Student: The target is an antitoxin Xre/MbcA/ParS-like toxin-binding domain-containing protein from Acidobacteriota, possibly just one domain of it.

Target sequence: MTSPAAVARLVPVIAHAVAVFGDEQKATHWLSTPLPLLDNRAPAELLVTDDGIELVERTLTRIEHNIPS

Starting antibody Fv, numbered sequentially along each chain: VH: EVQLVESGGGLVQPGGSLRLSCAASGYTSVLDEAHWVRQAPGKGLEWVGMIDLNDGDTRFNPNFKDRFTISADTSKNTAYLQMNSLRAEDTAVYYCATTLLFLPYLLYWGQGTLVTVSS VL: DIQMTQSPSSLSASVGDRVTITCKSSQSIYNSFHGRNYLAWYQQKPGKAPKLLIYWASSLQSGVPSRFSGSGSGTDFTLTISSLQPEDFATYYCQQFQSNPLTFGQGTKVEIK

This is the structural model for those sequences.
């Protein structure tokens, strides 16, 4: 059975990625791309644990704050 | 994390029916598609079909047309393979495997369940 | 349907050898919309489920040793084991995931010499 807490955390992470990258395709591409800063794991791989979800969120927050206006 | 466990395999006579289950546990909301893959003794891997866990759409290998159906009960985190009109050549280990949201390759696999079709 | 043909069907090798397995698809599995080759490699040991090694043709799955690598594009793909280890004796499958039906190569059994 899917945990209600897991569902509650997953939707905001996805929405955050879409907001950061500006469209669903770019967000999907980022989520499926192995990243050196994540030990060559795709961010979507990390969405299977609470710690992984938090790490992806922190990564998105860093990208969001570093995007030029 | 995600774990998959197949069940429902066993001995069945030709012409019979059998329903296999694939129970998922862990962070199952990230699962996108559930797939069935079989392997006859001493043979390679053969894709049976899949179900999209979001809208219930199914796709099948044409070799199994009309004999097999796939369903899911998301409230139980379980996918099913219904096999009808079984033949000796359907004898195989049946694996379930899942994709994750955004990752369209078969990442998580169960241990498999053996189906033997014999008189 | 996209046919996947592996070569060789089997090979014998010694620990430490460089092993190369090829996989050819009957049509391009490069998806220009996503900019990726939709090819995966799996390892399977007797009595066990397949284990994902490589996705997007060349991306190494987490936890897979760096001696494994994938290369190729379009229709021609290669799995390489740079220095074969005792635990690498297994059967290897390529698989396209661009379109249904999903199809696997026939497998390559890597045996100890």
């Amino acid at each position: 059975m899917t945990s209600p807490a897991a569902v509650a955390r997953l939707v905001p992470v996805i929405a955050h990625a879409v907001a950061v990258f500006g469209d669903e395709q770019k967000a999907t591409h980022w989520l499926s791309t192995p990243l050196p800063l994540l030990d060559n794991r795709a961010p979507a791989e990390l969405l299977v644990t609470d710690d992984g979800i938090e790490l992806v969120e922190r990564t998105l927050t860093r990208i969001e704050h570093n995007i030029p206006s | 994390e995600v774990q998959l466990v197949e069940s429902g395999g066993g001995l069945v006579q030709p012409g019979g029916s059998l329903r296999l289950s694939c129970a998922a546990s862990g962070y199952t909301s990230v699962l996108d598609e559930a797939h069935w893959v079989r392997q006859a003794p001493g043979k390679g891997l053969e894709w049976v079909g899949m179900i999209d866990l979001n809208d219930g759409d199914t796709r099948f290998n044409p070799n199994f047309k009309d004999r097999f159906t796939i369903s899911a009960d998301t409230s139980k985190n379980t996918a099913y393979l219904q096999m009808n009109s079984l033949r000796a050549e359907d004898t195989a280990v049946y694996y379930c495997a899942t994709t994750l949201l955004f990752l369209p390759y078969l990442l998580y696999w169960g241990q498999g369940t053996l189906v033997t079709v014999s008189s | 349907d996209i046919q996947m043909t592996q070569s060789p069907s089997s090979l014998s090798a010694s620990v430490g050898d460089r092993v190369t397995i090829t996989c050819k698809s009957s049509q391009s599995i490069y998806n220009s919309f996503h900019g990726r080759n939709y090819l995966a490699w799996y390892q399977q040991k007797p009595g066990k489920a397949p284990k994902l090694l490589i996705y997007w043709a060349s991306s190494l799955q987490s936890g897979v040793p760096s001696r494994f690598s994938g290369s190729g594009s379009g229709t021609d793909f290669t799995l390489t084991i740079s220095s074969l280890q005792p635990e690498d004796f297994a059967t290897y499958y390529c698989q396209q995931f661009q379109s249904n039906p999903l199809t696997f190569g026939q497998g390559t059994k890597v045996e100890i010499k």

Tutor: Every structure and outcome here comes from a computer prediction, and none from an assay.

Student: What does VH p.Phe102Tyr do?

Tutor: It is predicted to impair binding. VH Phe102, in CDR-H3, rests against target Ile14, Thr28, Leu31 and Ala44, whereas the mutant cannot be placed with confidence. That patch is largely nonpolar and may have neither room nor a partner for the added hydroxyl.

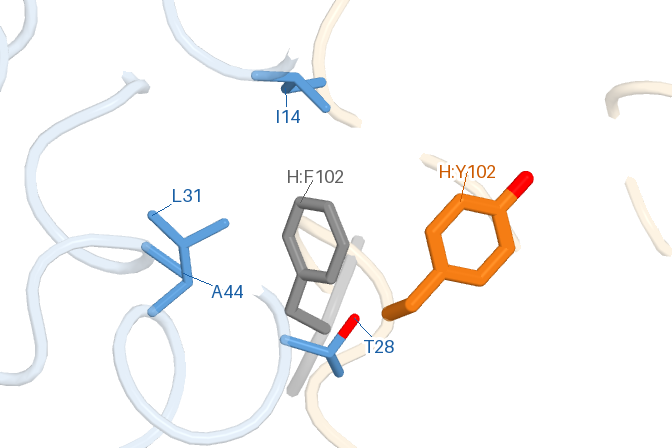
VH p.Phe102Tyr is overlaid on the earlier pose near target Ile14, Thr28, Leu31 and Ala44, with the old side chain gray, the new one orange and target residues blue. In every panel, a dashed line is a polar contact in that particular model; only those that persist from model to model count as bonds in the text.

Student: And VL p.Ser62Val, in CDR-L2?

Tutor: The prediction hardly moves, so the starting design remains the incumbent. Valine lies against target Arg41 as serine does, which suggests some tolerance here. Elsewhere, VH Thr28 gains a hydrogen bond to the backbone of target Met1.

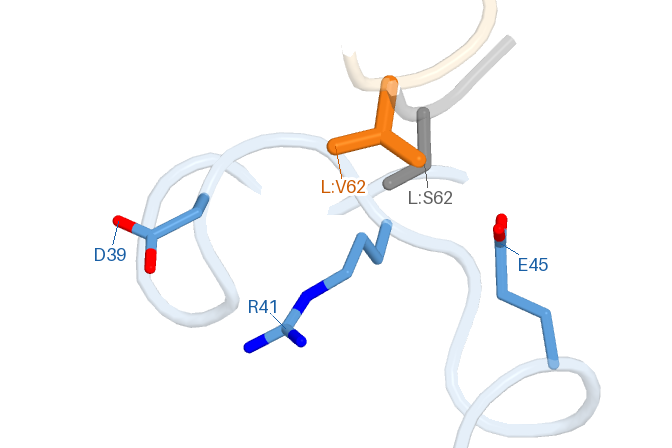
VL p.Ser62Val is shown with target Asp39, Arg41 and Glu45.

Student: What about VH p.Phe102Leu?

Tutor: The calculation disfavors it. Phenylalanine's contacts with target Ile14, Thr28, Leu31 and Ala44 give way to an uncertain pose. Leucine is hydrophobic too, so the ring's size and flat shape probably matter.

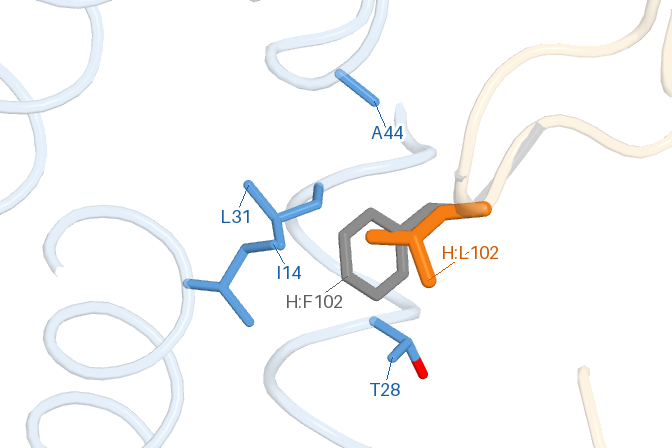
VH p.Phe102Leu appears beside target Ile14, Thr28, Leu31 and Ala44.

Student: Suppose VH p.Phe102Arg comes with VL p.Ser62Thr.

Tutor: That mutant is less likely to bind, by the model. No reliable pose emerges to compare with the old contacts, including that of VL Ser62 with target Arg41. Putting a charge into phenylalanine's nonpolar patch is the likelier cause, but the substitutions are not separated.

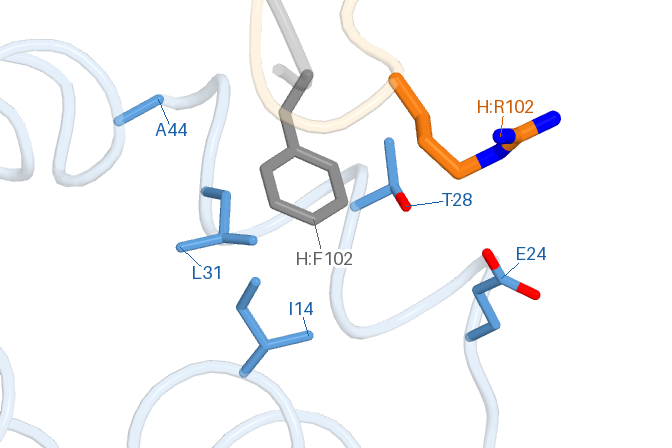
VH p.Phe102Arg is drawn with target Ile14, Glu24, Thr28, Leu31 and Ala44.

Student: How does VL p.Tyr55Arg fare?

Tutor: It is predicted to improve binding and becomes the incumbent. This framework tyrosine touches target Pro34 and hydrogen-bonds to target Glu45. Arginine keeps the proline contact, forms a salt bridge with Glu45 and hydrogen-bonds to the backbone of target Asn40. A long, positive side chain seems well matched to that acid and its neighbors. VH Tyr105 also gains a hydrogen bond to Glu45, while VL Trp56 and Ser59 settle against Pro34.

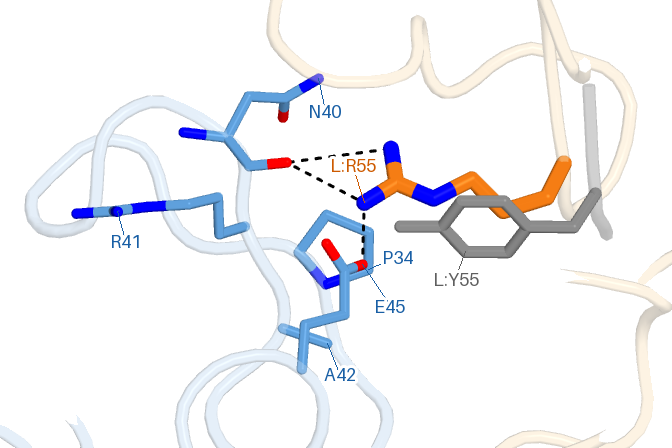
VL p.Tyr55Arg sits among target Pro34, Asn40, Arg41, Ala42 and Glu45.

Student: What happens with VH p.Phe102His?

Tutor: The calculation strongly disfavors it. The fit against target Ile14, Thr28, Leu31 and Ala44 is replaced by no dependable pose. Histidine is aromatic, but its smaller, polar ring presumably covers this surface poorly.

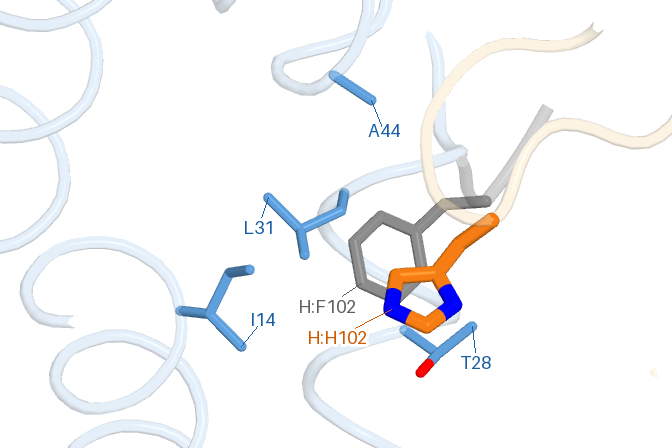
VH p.Phe102His is shown against target Ile14, Thr28, Leu31 and Ala44.

Student: And VH p.Phe102Asn?

Tutor: Binding is predicted to be greatly impaired, and the pose is again uncertain. A short amide would supply little of phenylalanine's nonpolar contact and would be costly to bury without hydrogen-bond partners.

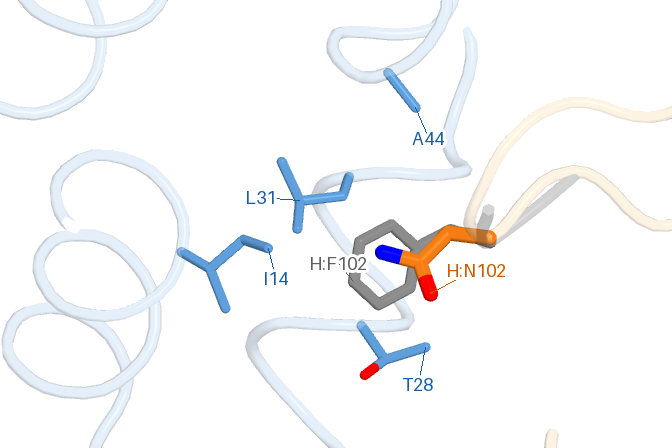
VH p.Phe102Asn is pictured with target Ile14, Thr28, Leu31 and Ala44.

Student: What does VH p.Ser29Ala do in CDR-H1?

Tutor: This mutant is more likely to bind, by the model, and takes over as incumbent, keeping VL Arg55. Serine makes a backbone hydrogen bond to target Thr2, whereas alanine nestles against target Ala6. Dropping the hydroxyl may let it sit more comfortably on that nonpolar part of the helix.

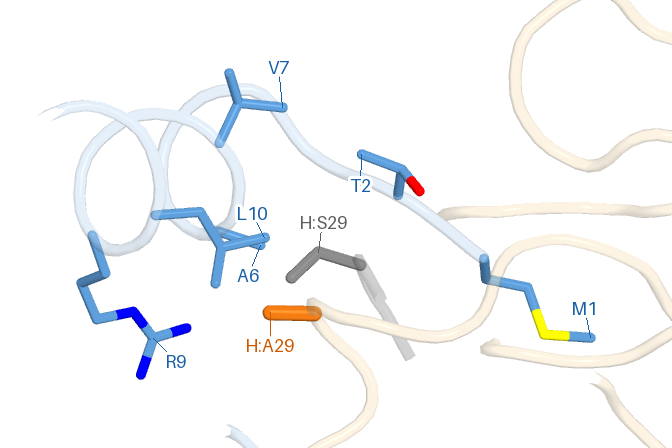
VH p.Ser29Ala appears near target Met1, Thr2, Ala6, Val7, Arg9 and Leu10.

Student: How about VH p.Leu100Arg with VL p.Phe33Leu?

Tutor: The pair is heavily disfavored by the calculation. In the incumbent, VH Leu100 only grazes target Ala44, Glu45 and Val48, and VL Phe33 leans on target Gln25. The mutant has no trustworthy pose. Arginine might crowd the interface despite the nearby acid, or the lost ring might matter, and I cannot tell which.

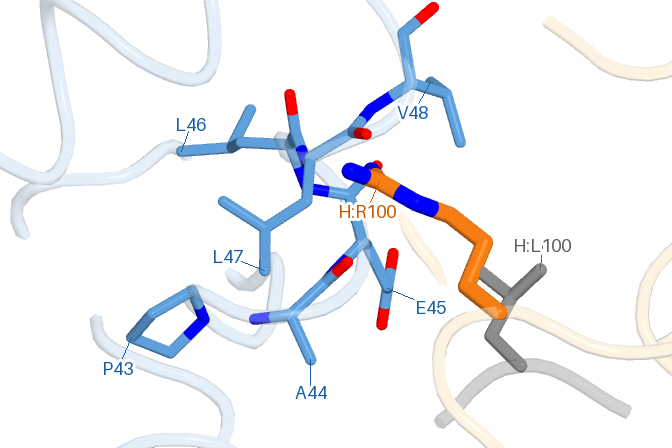
VH p.Leu100Arg is overlaid on the earlier pose beside target Pro43, Ala44, Glu45, Leu46, Leu47 and Val48.

Student: What about VH p.Leu103Tyr?

Tutor: By the model, it is much less likely to bind. This CDR-H3 leucine fits against target Ser32, Ala44 and Glu45, and with tyrosine the placement becomes unreliable. The longer, rigid side chain may be too bulky for that space.

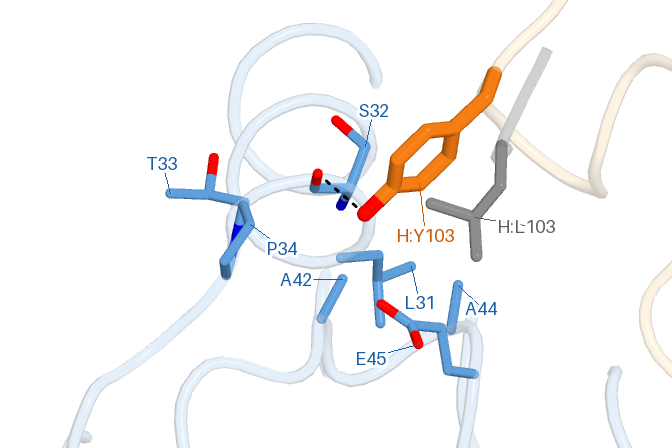
VH p.Leu103Tyr is drawn with target Leu31, Ser32, Thr33, Pro34, Ala42, Ala44 and Glu45.

Student: And VH p.Val30Ala together with VL p.Gln61Lys?

Tutor: The calculation favors this mutant, so both substitutions enter the incumbent. VH Val30 presses on target Leu10 and Leu47, while alanine just brushes those and Val48. VL Gln61 hydrogen-bonds to target Glu45, but lysine finds no lasting contact.

Student: How do those losses fit the outcome?

Tutor: Neighbors adjust. VH Tyr27 gains contact with target Leu10, while giving up its contact with target Thr49 and a hydrogen bond to target Asp50. VH Leu100 now rests on target Val48. The smaller alanine may let them settle onto nonpolar surface, but neither substitution can be credited alone.

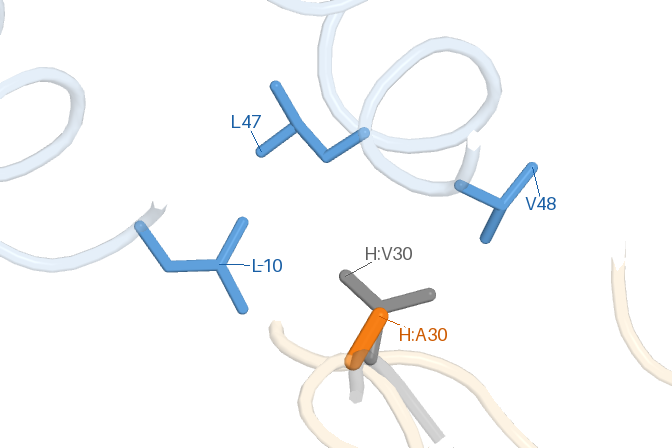
VH p.Val30Ala is shown with target Leu10, Leu47 and Val48.

Student: What comes of VH p.Glu33Gln with VL p.Phe97Tyr?

Tutor: Predicted binding is essentially unchanged, and the incumbent stays. Neither position, in CDR-H1 or CDR-L3, holds a steady target contact before or after, which probably explains the indifference. VH Asn77 loses its contact with target Met1 at no evident cost.

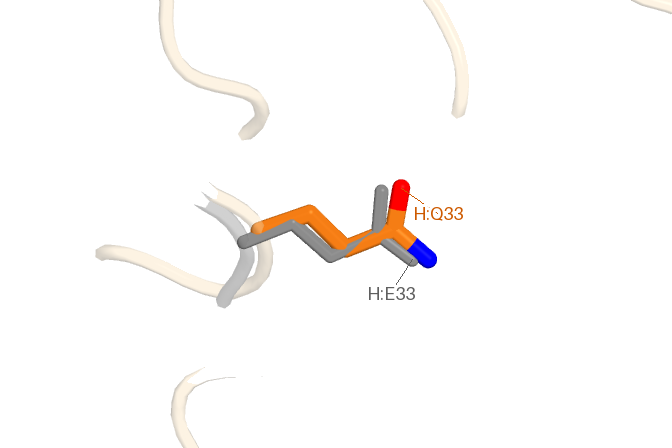
VH p.Glu33Gln is shown with no target residue close enough to draw.

Student: What does VH p.Phe102Gly do?

Tutor: It is predicted to impair binding severely. Without a side chain, the contacts with target Ile14, Thr28, Leu31 and Ala44 vanish, leaving a faint touch on target Ser32. A new hydrogen bond from VH Thr28 to target Thr2 evidently cannot make up for the ring.

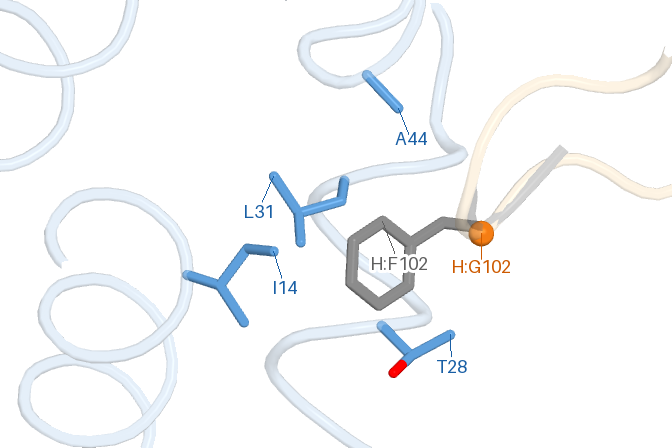
VH p.Phe102Gly appears with target Ile14, Thr28, Leu31 and Ala44.

Student: And VH p.Tyr27His?

Tutor: The model makes this mutant far less likely to bind. The CDR-H1 tyrosine lies against target Leu10, Val48 and Ile53. With histidine the pose shifts, and the residue merely skims target Gln25. VH Asn77 loses target Met1, and VL Ser62 loses a hydrogen bond to target Asp39. The larger ring probably helps hold the whole Fv in position.

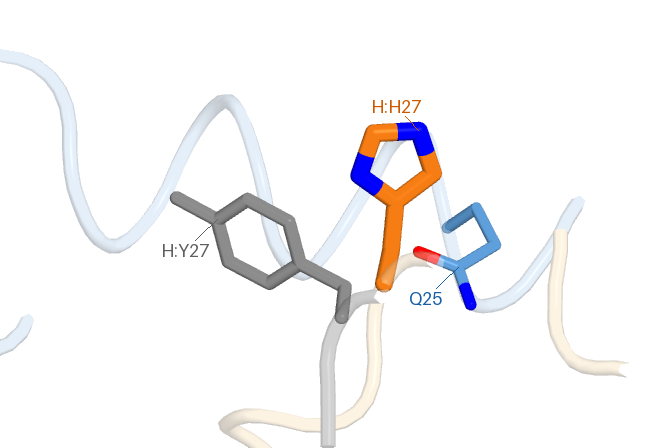
VH p.Tyr27His is shown near target Gln25, with the old binder overlaid on the new pose.

Student: What about VL p.His34Asn with VL p.Leu102Tyr?

Tutor: The calculation has no real preference, so neither is kept. Both residues at VL position 34 only brush target His29, and VL position 102 has no stable target contact either way. VH Tyr27 trades target Leu10 for contact with Thr49 and hydrogen bonds to Asp50, so those two arrangements may be comparable.

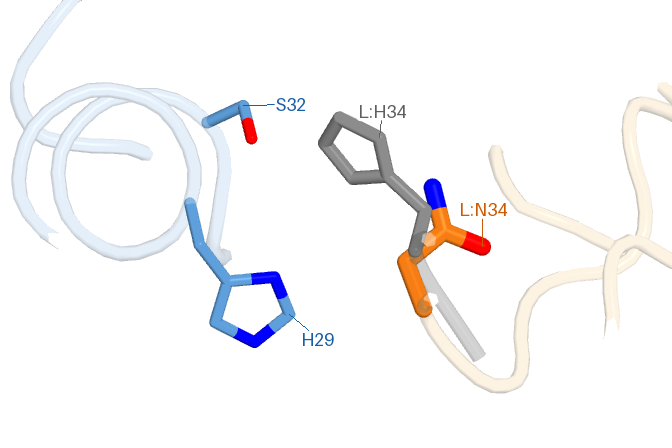
VL p.His34Asn is drawn beside target His29 and Ser32.

Student: Which design comes out best overall?

Tutor: The one carrying VH p.Ser29Ala and p.Val30Ala with VL p.Tyr55Arg and p.Gln61Lys. It is predicted to bind far better than the start, though its modelled interface is only moderately confident.

Final sequence: VH: EVQLVESGGGLVQPGGSLRLSCAASGYTAALDEAHWVRQAPGKGLEWVGMIDLNDGDTRFNPNFKDRFTISADTSKNTAYLQMNSLRAEDTAVYYCATTLLFLPYLLYWGQGTLVTVSS VL: DIQMTQSPSSLSASVGDRVTITCKSSQSIYNSFHGRNYLAWYQQKPGKAPKLLIRWASSLKSGVPSRFSGSGSGTDFTLTISSLQPEDFATYYCQQFQSNPLTFGQGTKVEIK

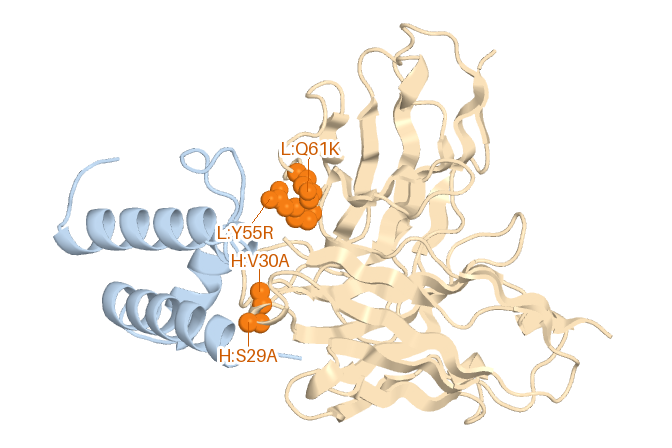
The final complex shows the target in pale blue, the binder in pale orange and side chains that differ from the start as orange spheres.

Student: So what does this target want from a binder?

Tutor: The predictions favor nonpolar side chains of the right shape on two patches. VH Phe102 covers target Ile14, Thr28, Leu31 and Ala44, with VH Leu103 alongside, and VH Tyr27 covers target Leu10, Val48 and Ile53. Nearby, they favor alanine at VH position 29 and accept it at 30, where it is seen only with VL Lys61.

On the polar side, they favor arginine at VL position 55, reaching target Glu45 and the Asn40 backbone. VL Arg36 and Trp56 also hydrogen-bond around target Ser32, though neither is varied.

They disfavor every replacement tried for VH Phe102, whether smaller, more polar or charged, as well as histidine at VH position 27 and tyrosine at VH position 103. The combination of VH Arg100 and VL Leu33 is also one to avoid.